Designing a nanobody against an anti-sigma-factor antagonist

The target is an anti-sigma-factor antagonist from Actinomycetes. The site comprises a loop near its amino terminus, the strand that follows, and neighboring helices and loops.

Target sequence: MNSTPSPREPRPRALPDCALLTLPPEIDLGNADDLLAMVVRTLAVEAEYPQVVVLDLTATDFMDSQGVRFVSTLRTRLPATTELRLATAPHGLVARVLRLSGLRRDVPVYDDLLEAVAGRSYVVG

Starting nanobody: QVQLVESGGGSVQAGGSLRLSCAASGQTDGIYFRGWFRQAPGKEREGVAALFASVGSTYYADSVKGRFTVSLDNAKNTVYLQMNSLKPEDTALYYCAAARRNPNGVYYLNRDTYWGQGTQVTVSA

The two are predicted to dock like this:
């Protein structure tokens, strides 16, 4: 019985005003500065900064102090109206690095990309 | 221009299964994010499952983990949502979403997103 889906039904809300960046498998001295420059330049091309930037680290297997510096520097470069969030694999090495670095006190970290985009701590309705 | 067409919705008894399909056509070579969202009556839209085709990563809302599986058939440009062990709480209008990304850049979720028309899923007690 599919009598309901019509143009008059409520449409889903637009996705959050969110920019996603999928980070490479490794973030270290060899690429951290180039990544930062690319992200900052790409965001500056748009007429308006997004409300949220999510760094997708779910496929990132390695991150050292330069990766932590990249995140903290990016947060500082973003305007106050833009929130920075991170998504990591739920038990990966990157999640451990972020926890040990103390960065999680200043930047929300999610173990699910969809939750990072939505900004929720819970997936139950 | 990307067009998304959902199919596979319907009515099913609790404990049953459905498979949703979302066929993409048009300029699909720029799509790196595909997702399923749902909106139940009286509730806010929520993310259900998503994948980044370039890295094969999949993400699920906690309420559906272990019951739902998202997959991609690149040859058909079709993303699927296999829904098993369905519950009345899964009743909703399900939407397919896809977003485009430049190869070296930031992907803007709400600015570059294409939506399907939605397909209704109704689960009877």
């Amino acid at each position: 019985m599919n009598s309901t889906p019509s143009p008059r039904e409520p449409r889903p809300r637009a996705l959050p005003d969110c920019a996603l960046l999928t980070l490479p498998p490794e973030i270290d001295l060899g690429n951290a500065d180039d990544l930062l420059a690319m992200v900052v330049r790409t965001l500056a091309v748009e007429a308006e900064y997004p409300q949220v930037v999510v760094l997708d680290l779910t496929a990132t297997d390695f991150m050292d102090s330069q990766g932590v510096r990249f995140v903290s520097t990016l947060r500082t470069r973003l305007p106050a109206t833009t929130e920075l969030r991170l998504a990591t694999a739920p038990h990966g090495l990157v999640a451990r690095v972020l926890r040990l670095s103390g960065l999680r006190r200043d930047v929300p970290v999610y173990d699910d990309l969809l939750e990072a985009v939505a900004g929720r701590s819970y997936v139950v309705g | 221009q990307v067009q998304l067409v959902e199919s596979g919705g319907g009515s099913v008894q609790a404990g049953g299964s459905l498979r949703l399909s979302c066929a993409a056509s048009g300029q699909t070579d720029g799509i790196y994010f595909r997702g399923w969202f749902r909106q139940a009556p009286g509730k806010e839209r929520e993310g259900v499952a998503a994948l980044f085709a370039s890295v094969g990563s999949t993400y699920y809302a906690d309420s559906v983990k272990g019951r739902f599986t998202v997959s991609l058939d690149n040859a058909k440009n079709t993303v699927y949502l296999q829904m098993n062990s369905l519950k009345p709480e899964d009743t909703a209008l399900y939407y397919c979403a896809a977003a485009r990304r430049n190869p070296n850049g930031v992907y803007y979720l709400n600015r570059d997103t294409y939506w399907g028309q939605g397909t209704q899923v109704t689960v009877s007690a």

Every structure and outcome here is computed by prediction, not measured. Numbering runs sequentially along each chain, without an antibody scheme. Mutations are always in the binder, and each trial is compared with the reference, the best design so far.

Problem: What do Tyr59Trp in CDR2 and Leu109Pro in CDR3 do?

Solution: Computed binding goes down. No reliable pose emerges. In the reference, binder Tyr59 rests against target Asp112 and Leu113, and binder Leu109 shares a backbone hydrogen bond with target Cys18. Proline lacks an amide hydrogen and may disrupt that pairing.

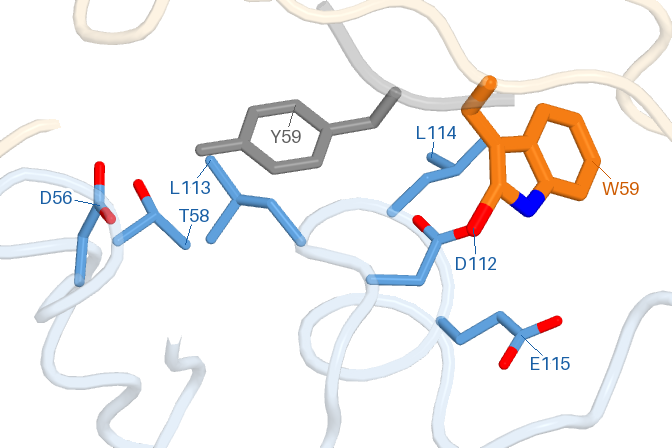
Tyr59Trp near target Asp112 and Leu113, with the old side chain gray, the new orange and target residues blue. In every panel, a dashed line is a polar contact in that particular model; the discussion ignores those that don't recur across predictions.

Problem: How do Val106Leu and Asn110Phe, both in CDR3, fare?

Solution: They score about level with the reference, which stays. The pose shifts, and binder residue 106 trades target Ala19 for Leu21 and Met38. Those hydrophobic contacts may offset the hydrogen bond to target Asp17 that residue 110 loses.

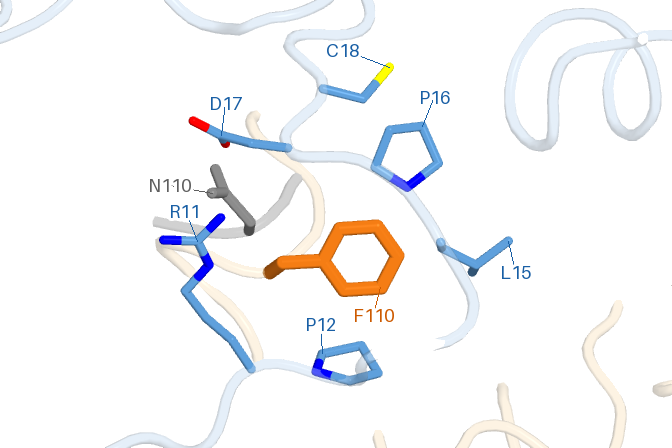
Asn110Phe beside target Pro16, Asp17 and Cys18.

Problem: What about Val106Thr and Tyr107Val in CDR3?

Solution: The pair scores far above the reference and replaces it. Binder Thr106 keeps target Ala19 but leaves Thr42, while binder Val107 retains only the backbone hydrogen bond to target Leu20. Binder Asn110 and Arg111 gain hydrogen bonds to the target backbone, suggesting that the loop settles better along the strand.

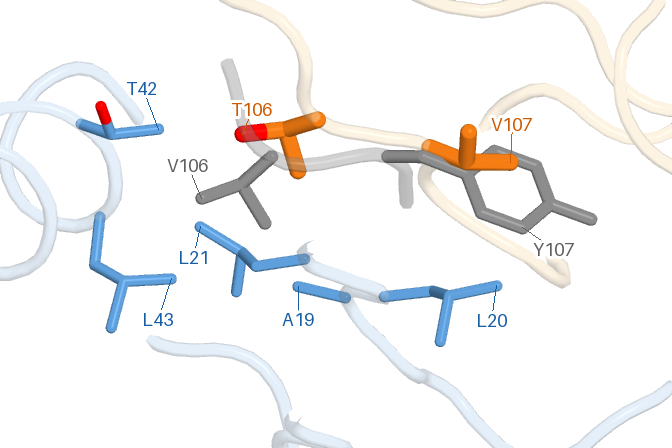
Val106Thr and Tyr107Val along target Ala19, Leu20 and Leu21.

Problem: What follows from Tyr59Phe in CDR2 with Arg101Asp in CDR3?

Solution: The calculation strongly disfavors them. Without its hydroxyl, binder residue 59 loses target Leu114, and residue 101 gives up a glancing contact with target Thr22. CDR3 also loses packing against target Ala19 and Pro50, which may matter more.

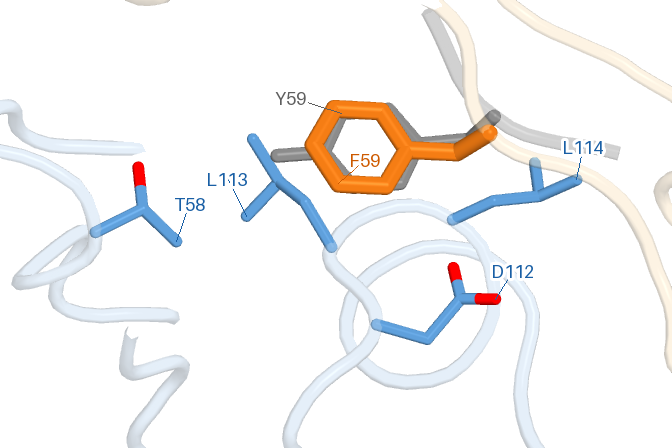
Tyr59Phe near target Asp112, Leu113 and Leu114.

Problem: Where do Arg101Asn and Asn104Ser in CDR3 leave the design?

Solution: It scores below the reference. Binder Asn101 loses touch with target Thr22, although Ser104 sits more closely against target Thr42. Binder Asn110 loses its hydrogen bond to target Leu15, but these mixed changes offer no clear explanation.

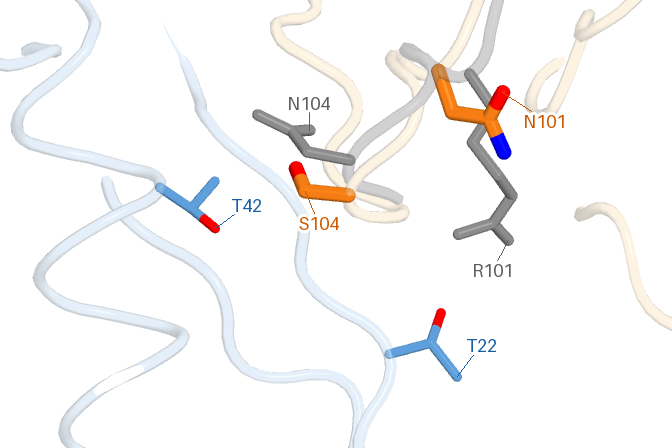
Arg101Asn and Asn104Ser with target Thr22 and Thr42.

Problem: Suppose CDR3 takes Arg101His and Asn110Val. What happens?

Solution: Computed binding drops sharply. Valine cannot supply the side-chain hydrogen bond that binder Asn110 makes to the backbone of target Leu15, but without a dependable pose the cause remains open.

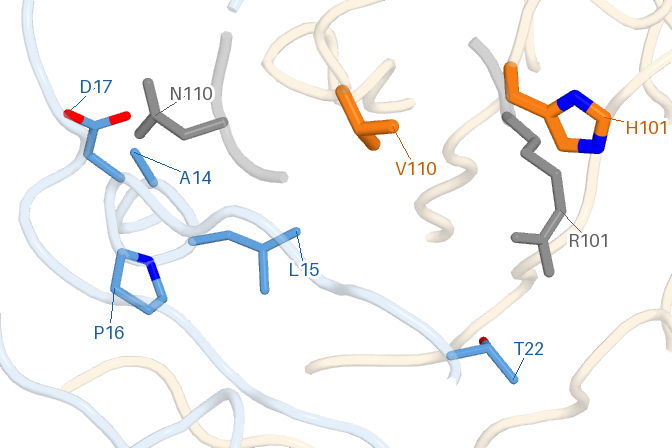
Arg101His and Asn110Val laid onto the reference pose, near target Leu15, Asp17 and Thr22.

Problem: How does Tyr59Ser in CDR2 combine with Arg101Lys in CDR3?

Solution: Computed binding goes up, and both mutations carry forward. Where tyrosine only packs, binder Ser59 hydrogen-bonds to target Asp112 and the backbone of Leu114. Binder Phe52 also reaches target Val117. Lys101 has no lasting contact, so the serine, a natural partner for a helix's first turn, is the likelier contributor.

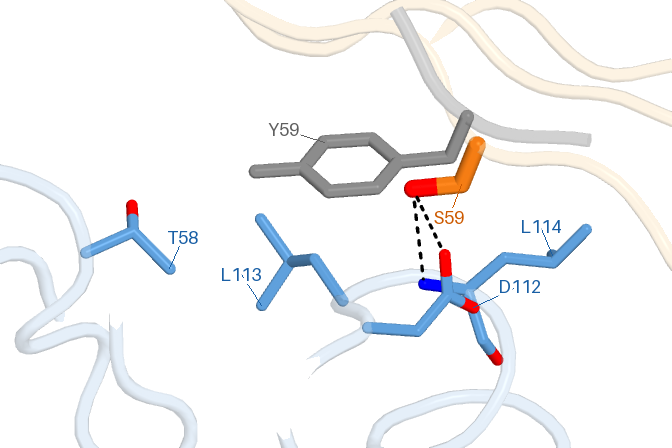
Tyr59Ser beside target Asp112 and Leu114.

Problem: What if Ser59Tyr in CDR2 accompanies Thr113Val in CDR3?

Solution: The variant scores far below the reference. Binder Tyr59 still touches target Leu114 but lacks both of serine's hydrogen bonds, and its bulk may fit poorly. Binder residue 113 also loses faint contacts with target Arg11 and Leu15.

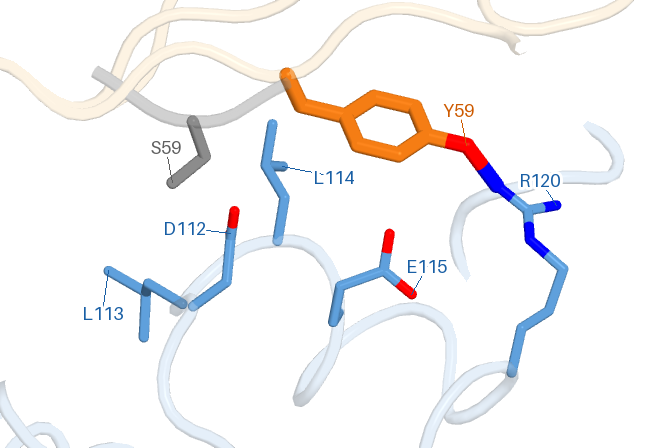
Ser59Tyr near target Asp112 and Leu114.

Problem: What comes of Ala53Pro in CDR2 and Thr106Val in CDR3?

Solution: They are heavily disfavored by the calculation. Binder Val106 keeps target Ala19 and Leu21 and adds Thr42, while residue 53 has no stable contact in either form. These contacts do not explain the drop, though proline might strain CDR2.

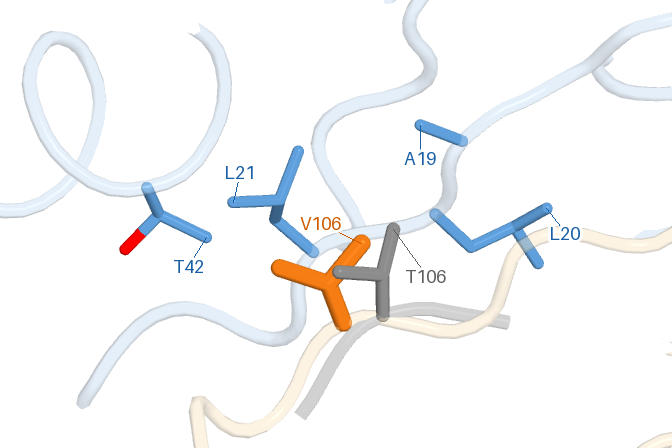
Thr106Val among target Ala19, Leu21 and Thr42.

Problem: How does CDR3 respond to Tyr108Gln and Tyr114Met?

Solution: Computed binding falls steeply. The ring of binder Tyr108 lies against target Ala19, Glu46 and Pro50, whereas glutamine offers just a hydrogen bond to Glu46. The pose moves, and binder Arg111 loses its salt bridge to target Asp17. Binder residue 114 makes no lasting contact either way, which points toward the missing ring at 108.

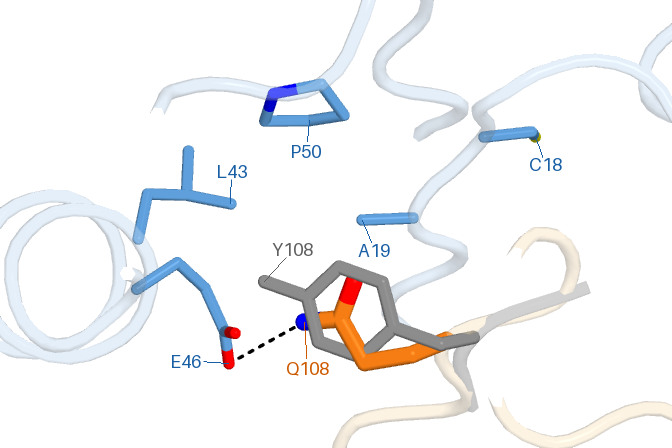
Tyr108Gln facing target Ala19, Glu46 and Pro50.

Problem: And Tyr32Asp in CDR1 with Tyr108Ala in CDR3?

Solution: This pair scores below the reference. Binder residue 32 loses its hydrogen bond to target Thr22, and Ala108 merely brushes target Cys18 in a shifted pose. A methyl group is probably too small to replace the ring.

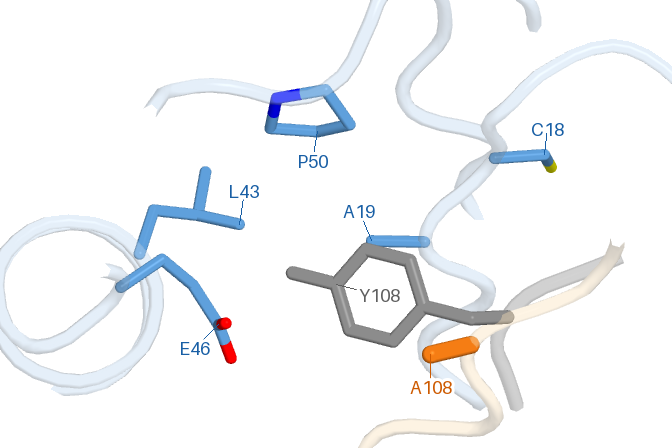
Tyr108Ala with target Cys18, Ala19 and Pro50.

Problem: What is the effect of Tyr32Trp in CDR1 and Asn104Leu in CDR3?

Solution: The calculation disfavors them. Binder Leu104 meets target Thr42 as asparagine does, but Trp32 only grazes target Leu20, Thr22 and Asp56. Losing tyrosine's hydrogen bond to Thr22 is a plausible cost.

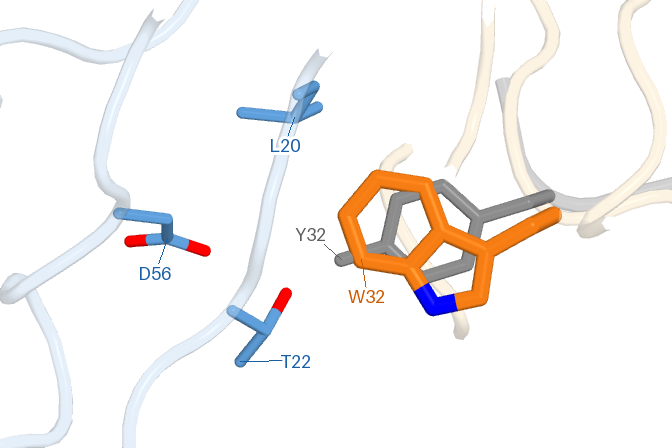
Tyr32Trp near target Leu20, Thr22 and Asp56.

Problem: How do Asn104Ser and Tyr108Asn in CDR3 compare with the reference?

Solution: They score far below it. Binder Ser104 loosens from target Thr42, and Asn108 exchanges the ring's packing for a hydrogen bond to target Asp17 as the pose changes. Again, a polar contact seems a poor substitute for an aromatic surface.

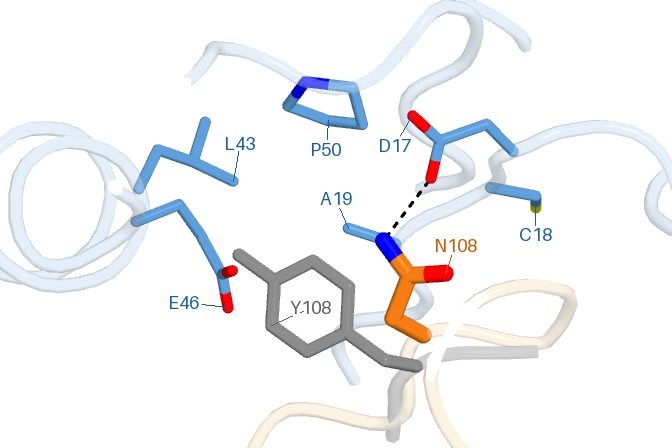
Tyr108Asn with target Asp17, Ala19 and Glu46.

Problem: What happens with Ser59Phe in CDR2 and Asn110Ile in CDR3?

Solution: Computed binding goes down a long way. Binder Phe59 leans on target Asp112 and Leu113 without serine's hydrogen bonds. Binder residue 110 leaves target Leu15 and pairs with the backbone of Cys18, suggesting that CDR3 slips along the strand as the pose shifts.

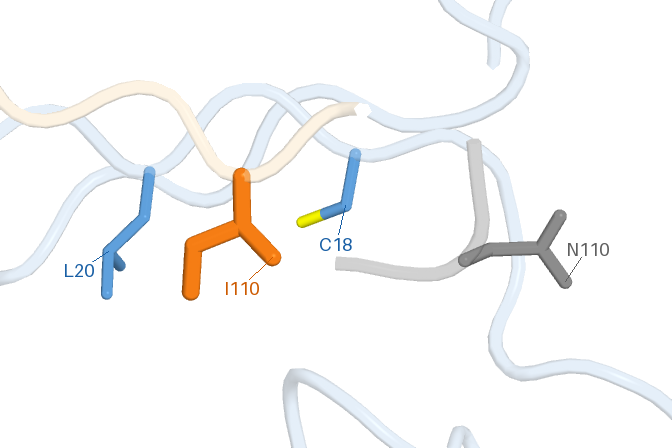
Asn110Ile near target Cys18 and Leu20, with the old binder laid onto the new pose.

Problem: What do Phe52Tyr in CDR2 and Leu109Trp in CDR3 bring?

Solution: The result is strongly disfavored by the calculation. Binder Phe52 covers target Leu20, Leu113, Leu114 and Val117, but tyrosine retains only Leu113. Binder Trp109 keeps leucine's contacts and adds target Leu15. Either a hydroxyl on a hydrophobic patch or tryptophan's bulk could cause the accompanying change of pose.

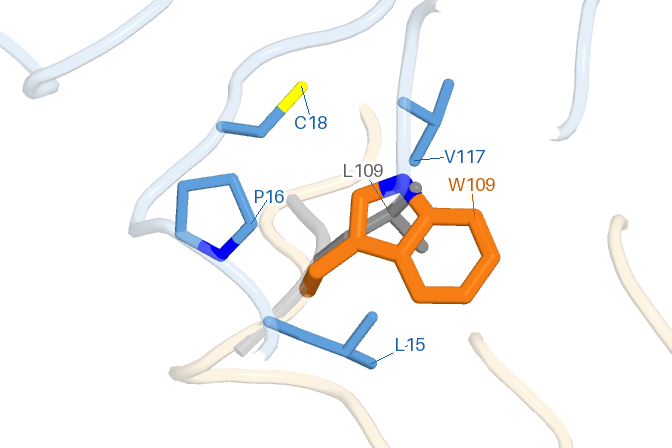
Leu109Trp among target Leu15, Cys18 and Val117.

Problem: Where do Ser59Gly in CDR2 and Tyr108Phe in CDR3 land?

Solution: Computed binding is about unchanged, and the reference stands. Binder Phe108 holds target Ala19 and Glu46, though not Pro50, so the hydroxyl appears dispensable. Binder Gly59 lacks serine's hydrogen bonds, suggesting that smallness matters more there than bonding.

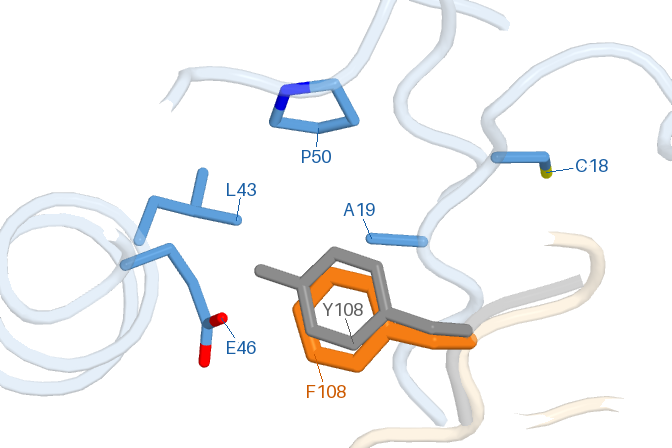
Tyr108Phe facing target Ala19, Glu46 and Pro50.

Problem: What about Asn110Gly and Tyr114Glu in CDR3?

Solution: The calculation favors the pair, which becomes the reference. Binder Glu114 forms a salt bridge with target Arg8, where tyrosine has no stable partner. That attraction may outweigh the hydrogen bond to target Leu15 that residue 110 gives up, though glycine's flexibility could also help.

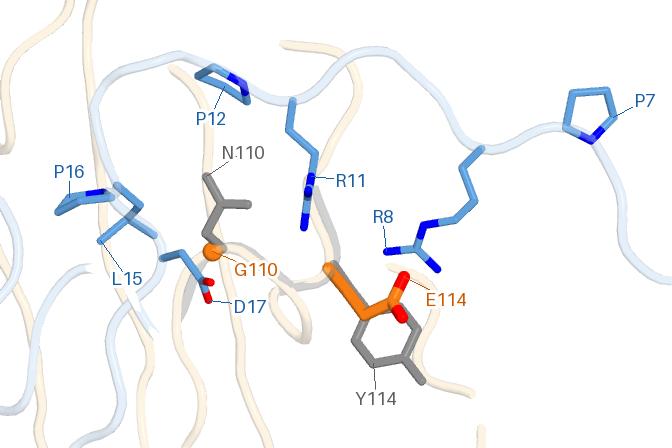
Asn110Gly and Tyr114Glu with target Arg8, Leu15 and Asp17.

Problem: How do Gly110His and Arg111Gln in CDR3 fare?

Solution: They score far below the reference. Binder His110 gains a hydrogen bond to the backbone of target Leu15. Neutral Gln111, however, loses arginine's salt bridges to target Asp17 and Glu46 and its hydrogen bond to the Glu48 backbone, probably the larger effect.

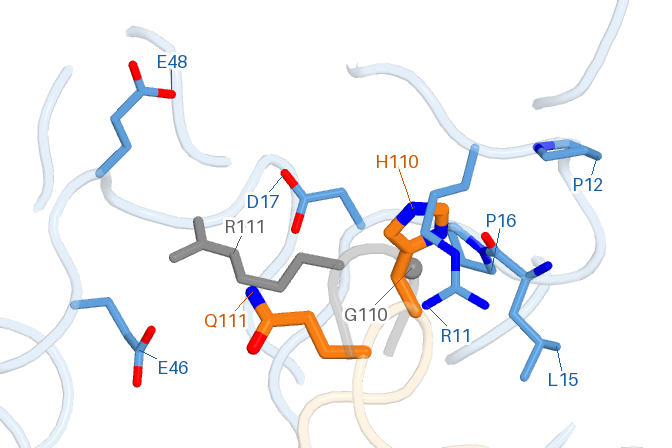
Gly110His and Arg111Gln near target Leu15, Asp17, Glu46 and Glu48.

The best design overall carries Tyr59Ser, Arg101Lys, Val106Thr, Tyr107Val, Asn110Gly and Tyr114Glu, and its predicted binding is far above that of the start.

Final sequence: QVQLVESGGGSVQAGGSLRLSCAASGQTDGIYFRGWFRQAPGKEREGVAALFASVGSTSYADSVKGRFTVSLDNAKNTVYLQMNSLKPEDTALYYCAAARKNPNGTVYLGRDTEWGQGTQVTVSA

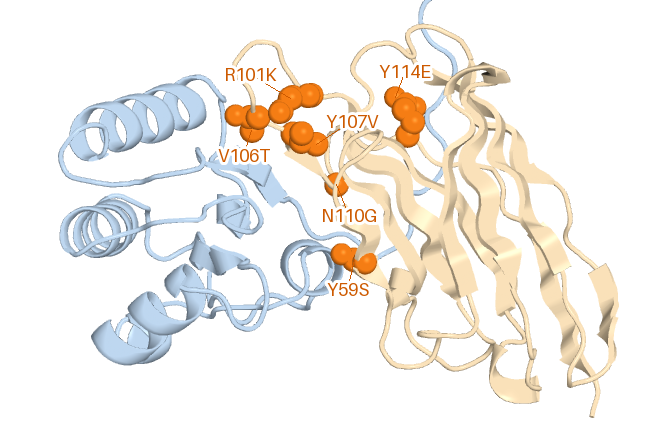
The final complex, with the target pale blue, the binder pale orange and mutated side chains as orange spheres.

What, then, does this target want? The predictions favor a CDR3 whose backbone at 107 and 109 pairs with target Leu20 and Cys18, with threonine at 106, valine at 107 and leucine at 109. They favor an aromatic ring at binder 108, and arginine at 111 for target Asp17 and Glu46. Glycine at binder 110 does well together with glutamate at 114, which reaches target Arg8.

Elsewhere in the binder, they favor Phe52 on the hydrophobic patch, a small residue at 59, and Tyr32 for target Thr22. Framework Phe37, Arg45 and Trp115 cover the target's amino-terminal loop but remain untested.

The predictions argue against proline at binder 53 or 109, bulk at 59, and removing the ring at 108 or the charge at 111. Because every trial pairs mutations, each preference for a single position remains an inference.